# Side-chain changes in a minibinder against tetracycline repressor protein class D

The binder covers a largely helical surface of tetracycline repressor protein class D from Eubacteriales, where aliphatic and aromatic side chains lie alongside charged ones. It is an 83-residue minibinder with three helices. All structures and binding effects described here are computed, not measured.

Target sequence: MAQFTKKAIVEAFLELLNEKPLDKITVKEIVDSCGINRNTFYYHFEDIRALLTFVIDGEVERVAAKNADVQSLEEGFIEAARFALSNKRAVYHIYNSVSREELERYLNSIAQEVVRRLAEGLSVTRDVPEPDRELIIDFYKCGLSGMVMAWVGEGMKADPEQMIRSLGALLKGSIASAMEKGRQRAGRKKQ

Starting binder sequence: MFLAFLVIVMAVAIAGDDISESAIAYLYRMASRMIREVDRDEDRDRDDDDDRDADDAMRRALLVAKAALRRELRRLARRARSR

## Isoleucine in place of Val64

Val64, in the binder's third helix, rests against the target's Glu79, Ala80 and Phe83. With isoleucine here, the design ranks about level with the start. The extra methyl group meets the same residues and seems to add little, so valine stays.

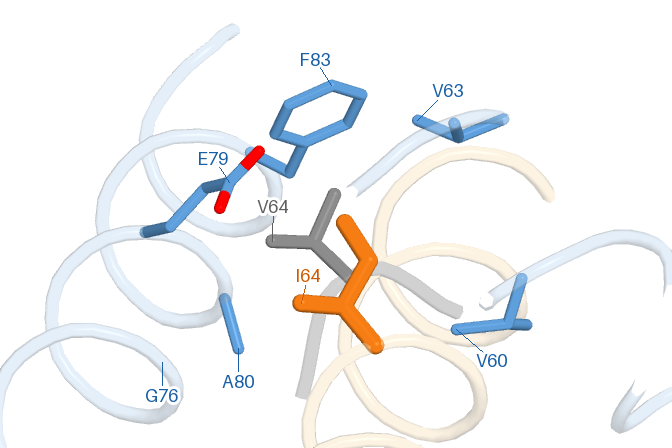
Isoleucine (orange) in place of Val64 (gray), with target residues in blue, including Glu79, Ala80 and Phe83. Here and below, any dashes link polar atoms that lie close in one sampled model; the discussion ignores those that don't recur across predictions.

## Leucine in place of Tyr26

Tyr26, in the binder's second helix, lies against target Glu113 and Arg117 and hydrogen-bonds to the glutamate. Predicted binding is weaker with leucine. It touches both residues but has no hydroxyl, and the missing hydrogen bond is a likely cause.

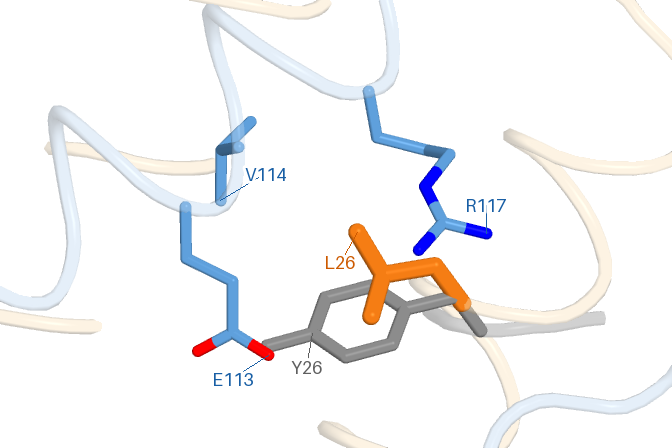
Leucine in place of Tyr26, beside target Glu113, Val114 and Arg117.

## Arginine in place of Lys66, glycine in place of Ala68, asparagine in place of Glu72

In the binder's third helix, Lys66 has no steady partner, Ala68 meets target Gly76 and Phe77, and Glu72 touches target Leu73. This design scores below the start. Arginine finds no lasting contact either, while glycine and asparagine only graze target Leu73. Looser packing and glycine's poor support for a helix may both contribute.

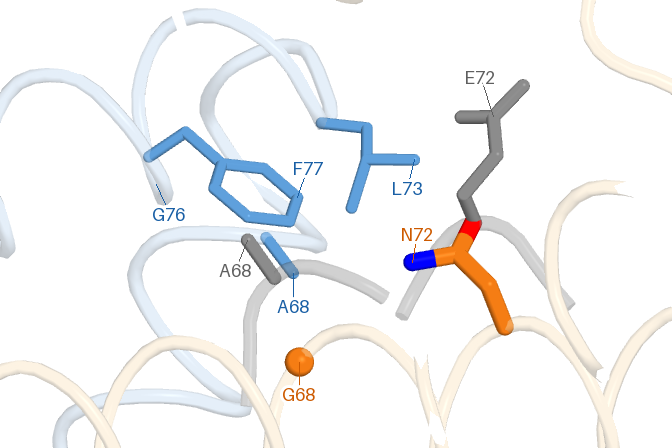
Glycine in place of Ala68 and asparagine in place of Glu72, near target Leu73, Gly76 and Phe77.

## Phenylalanine in place of Leu3, valine in place of Ile19, isoleucine in place of Val64

Leu3, in the binder's first helix, sits among target Ile94, Leu103, Leu107, Val148, Trp151 and Val152. Ile19, in the following loop, touches target Leu73 and Leu118, and Val64 meets target Glu79, Ala80 and Phe83. The combination is expected to be a stronger binder, and all three changes carry forward into the best design so far.

Phe3 gives up target Ile94 but reaches Tyr95 and Met156. Val19 keeps the same partners, and Ile64 adds target Val63. Better filling of the hydrophobic pocket by the ring is plausible, since Ile64 alone makes little difference, but this design cannot assign the gain to any one change.

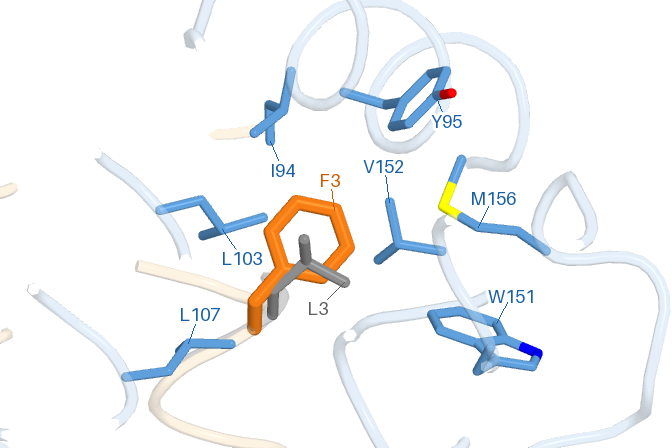
Phenylalanine in place of Leu3, among target residues including Tyr95, Leu103, Trp151 and Met156.

## Tyrosine in place of Leu6

The binder's Leu6 nestles against target Val148, Trp151, Pro160 and Ile164. Tyrosine is computed to be unfavorable relative to the best design so far. It keeps these neighbors, but binder Met10, a turn along the first helix, loses target Met147 and Val148. The larger, more polar side chain may disturb nearby packing.

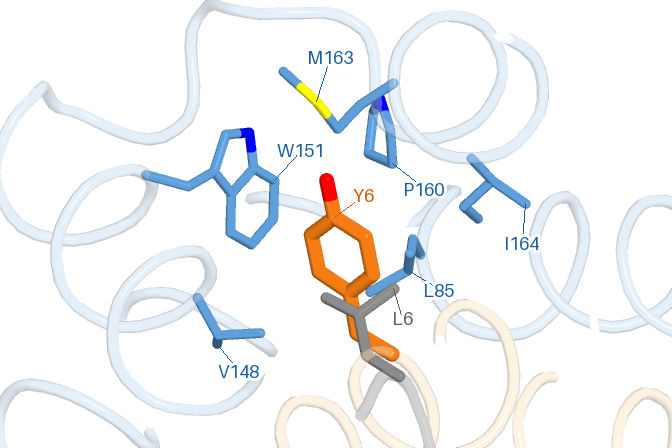
Tyrosine in place of Leu6, near target Val148, Trp151, Pro160 and Ile164.

## Tyrosine in place of Ala23, phenylalanine in place of Ala57, glutamate in place of Arg59

Ala23, in the binder's second helix, touches target Leu118. In the third, Ala57 brushes target Phe83 and Ala84, and Arg59 forms a salt bridge with target Glu59. The design ranks far lower. It has no reliable modelled placement, so contacts cannot explain the result. Crowding by the rings and repulsion between the glutamates are both possible.

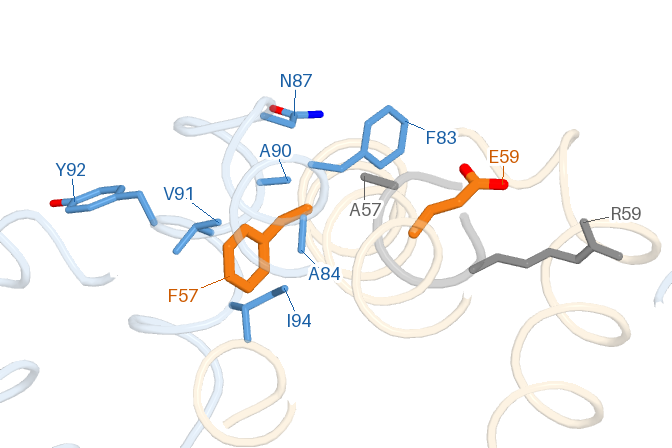
Phenylalanine in place of Ala57 and glutamate in place of Arg59, overlaid on the earlier pose near target Phe83, Ala84 and Asn87.

## Lysine in place of Ile14

Ile14, late in the binder's first helix, contacts target Tyr140, Leu171 and Ile175, and its backbone hydrogen-bonds to that of target Gly173. Lysine makes predicted binding far weaker. The arrangement of the complex becomes uncertain, perhaps because a charge is costly to bury among these hydrophobic neighbors.

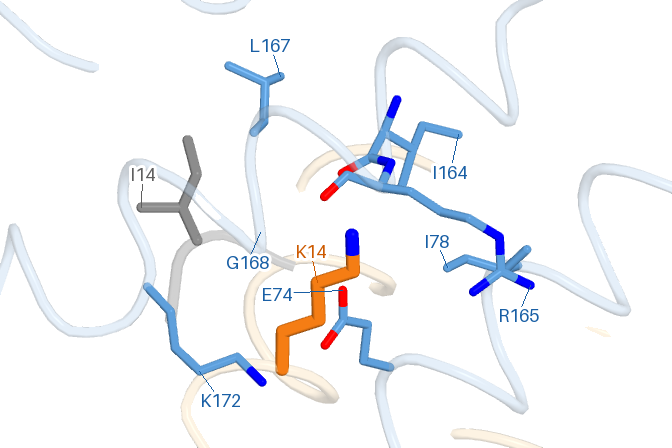
Lysine in place of Ile14, superimposed on the earlier pose near target Glu74, Ile164, Leu167 and Lys172.

## Isoleucine in place of Ala65

The binder's Ala65 touches target Phe77 from the third helix. Predicted binding is essentially unchanged with isoleucine. It also reaches target Ala80, but binder Phe5 loses target Phe77, so gains and losses may cancel. Alanine is retained.

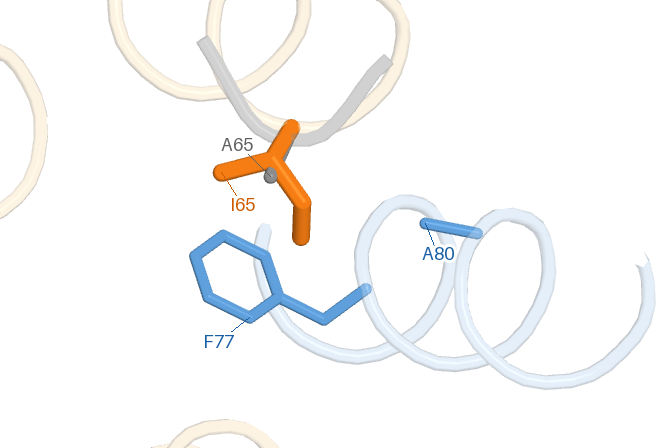
Isoleucine in place of Ala65, beside target Phe77 and Ala80.

## Isoleucine in place of Leu69

One turn along, binder Leu69 spans target Leu73 and Phe77. Its isomer scores far below the best design so far. Isoleucine keeps Phe77 but loses Leu73, and binder Met30 parts from target Val114. Shape appears to matter here: branching nearer the backbone changes a side chain's reach even at equal size.

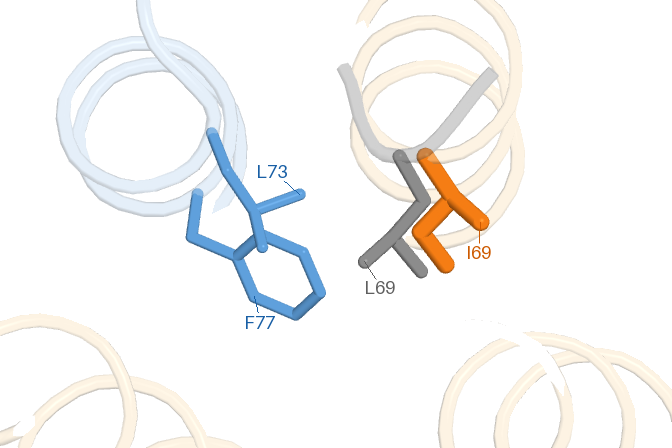
Isoleucine in place of Leu69, beside target Leu73 and Phe77.

## Leucine in place of Phe2, glutamine in place of Ala4, glutamate in place of Ala11

Along the binder's first helix, Phe2 meets target Ala84, Leu85, Val91 and Trp151. Ala4 faces target Tyr106 and Ile110, and Ala11 lightly contacts target Val114, Leu118 and Leu144. This design is expected to be a much weaker binder. No dependable pose emerges. Losing the ring or pushing larger polar groups into hydrophobic surroundings could each be responsible.

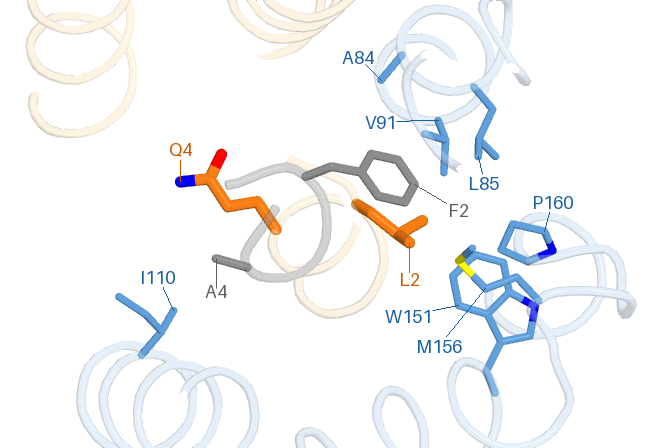
Leucine in place of Phe2 and glutamine in place of Ala4, overlaid on the earlier pose near target Leu85, Ile110 and Trp151.

## Serine in place of Ala13, histidine in place of Tyr26, aspartate in place of Glu72

Each binder helix receives a change. Ala13 touches target Glu74, and Glu72 touches target Leu73. Tyr26 hydrogen-bonds to target Glu113 and also lies against Val114 and Arg117. Together the changes are computed to be strongly unfavorable.

Ser13 hydrogen-bonds to target Glu74 and the backbone of Ile164 and Gly168, and Asp72 keeps its partner, but His26 retains only target Arg117. Binder Ile14 and Met30 also lose hydrophobic contacts. New hydrogen bonds must repay the cost of displacing water, and these apparently cannot offset the losses.

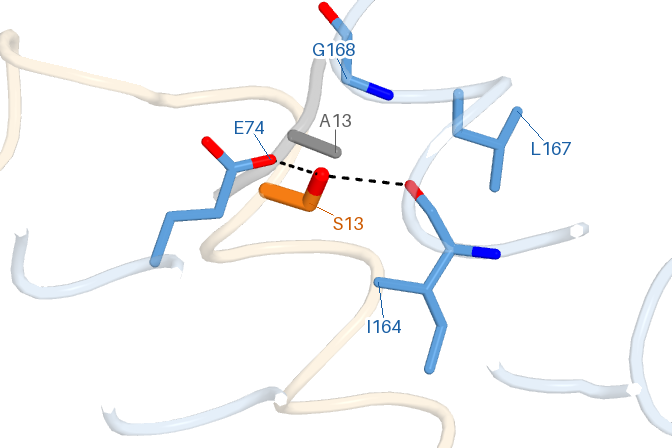
Serine in place of Ala13, with target Glu74, Ile164, Leu167 and Gly168.

## Alanine in place of Arg70

Arg70, in the binder's third helix, forms a salt bridge with target Glu61. The alanine design ranks lower. Its short side chain has no steady contact with the target, which suggests that the charge pair is useful.

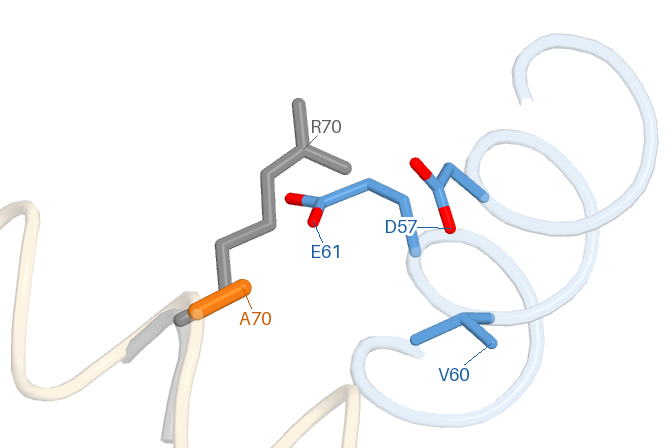
Alanine in place of Arg70, near target Asp57, Val60 and Glu61.

## Asparagine in place of Leu63, phenylalanine in place of Ala65, methionine in place of Ala68

On the same binder helix, Leu63 touches target Glu59, Ala65 touches target Phe77, and Ala68 meets target Gly76 and Phe77. Predicted binding is much weaker after these changes. Asn63 shifts to target Val63, Phe65 has no stable partner, and Met68 keeps only target Phe77. Binder Phe2 also loses target Leu85 and Trp151, so the added bulk may alter how the helices sit.

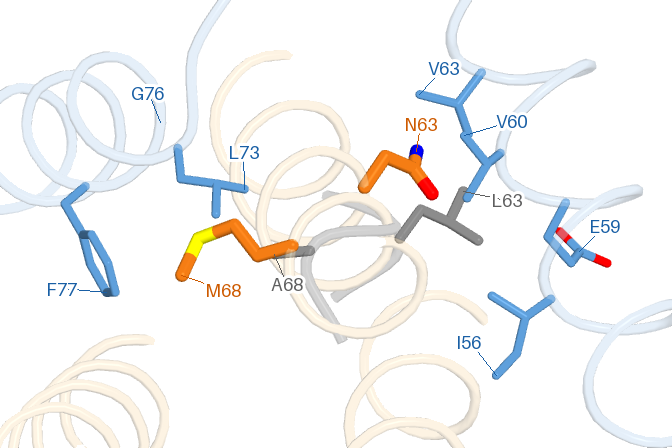
Methionine in place of Ala68 and asparagine in place of Leu63, near target Glu59, Val63, Gly76 and Phe77.

## Tryptophan in place of Phe5

Phe5, in the binder's first helix, lies against target Phe77, Ala80 and Ala81. With tryptophan, the design scores far below the best design so far. The new ring has the same partners, so its own contacts do not explain the drop. Its size may displace other parts of the binder, as Ala23 loses target Leu118 and Leu63 loses target Glu59.

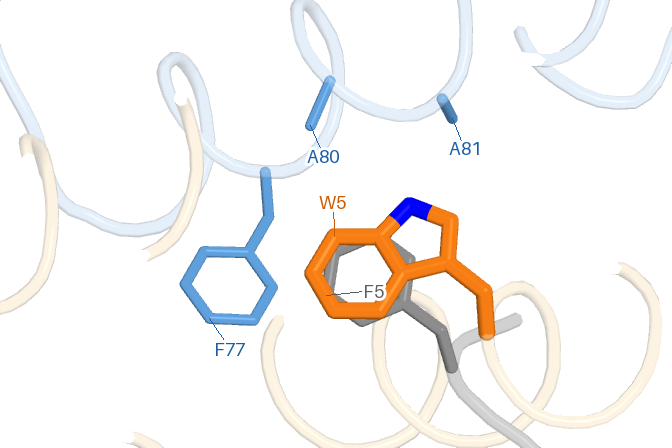
Tryptophan in place of Phe5, beside target Phe77, Ala80 and Ala81.

## Glutamate in place of Arg36

Arg36, in the binder's second helix, has no persistent target partner in the best design so far. Reversing its charge is computed to be favorable, and the change is kept. Glu36 forms a salt bridge with target Arg49 and rests against Leu52. The likely benefit is attraction to a positive charge that arginine would tend to repel.

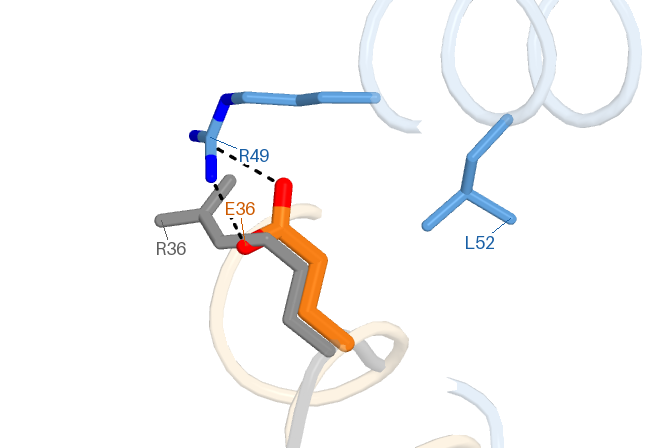
Glutamate in place of Arg36, beside target Arg49 and Leu52.

## What this target wants from a binder

The best design overall has phenylalanine in place of Leu3, valine in place of Ile19, glutamate in place of Arg36 and isoleucine in place of Val64. It ranks far higher than the start, and its interface is predicted with confidence.

Final binder sequence: MFFAFLVIVMAVAIAGDDVSESAIAYLYRMASRMIEEVDRDEDRDRDDDDDRDADDAMRRALLIAKAALRRELRRLARRARSR

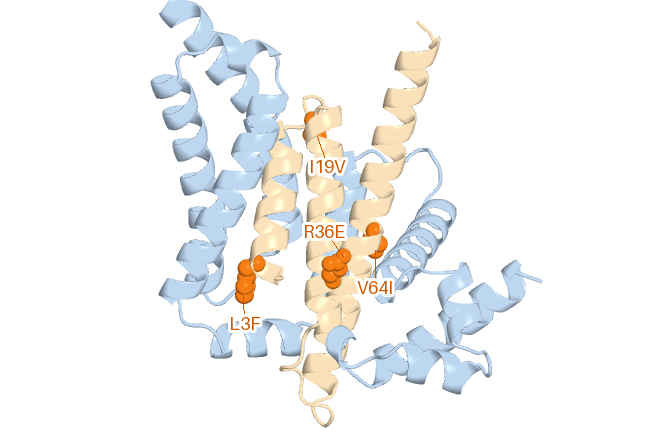
The whole final complex, with the target pale blue, the binder pale orange and side chains that differ from the start as orange spheres.

The predictions favor a hydrophobic first helix carrying much of the interface. Binder Phe2, Phe3 and Leu6 gather around target Trp151, Phe5 covers target Ala80 and Ala81, and Ile14 meets target Leu171 and Ile175. In the third helix, they favor Leu69 against target Leu73 and Phe77, while positions 64 and 65 tolerate isoleucine. Among polar contacts, they favor binder Tyr26 with target Glu113 and binder Glu36 with target Arg49. Arginine is also preferred to alanine at binder position 70, although its salt bridge is absent from the final model.

The predictions argue against lysine at binder position 14, bulkier aromatics at 5 and 6, leucine at 26 and isoleucine at 69. Larger polar residues at 4 and 11, rings at 23 and 57, and resizing binder Ala68 also look risky, though that evidence comes only from combined changes. Overall, they favor closely fitted hydrophobic side chains, with complementary charges around them.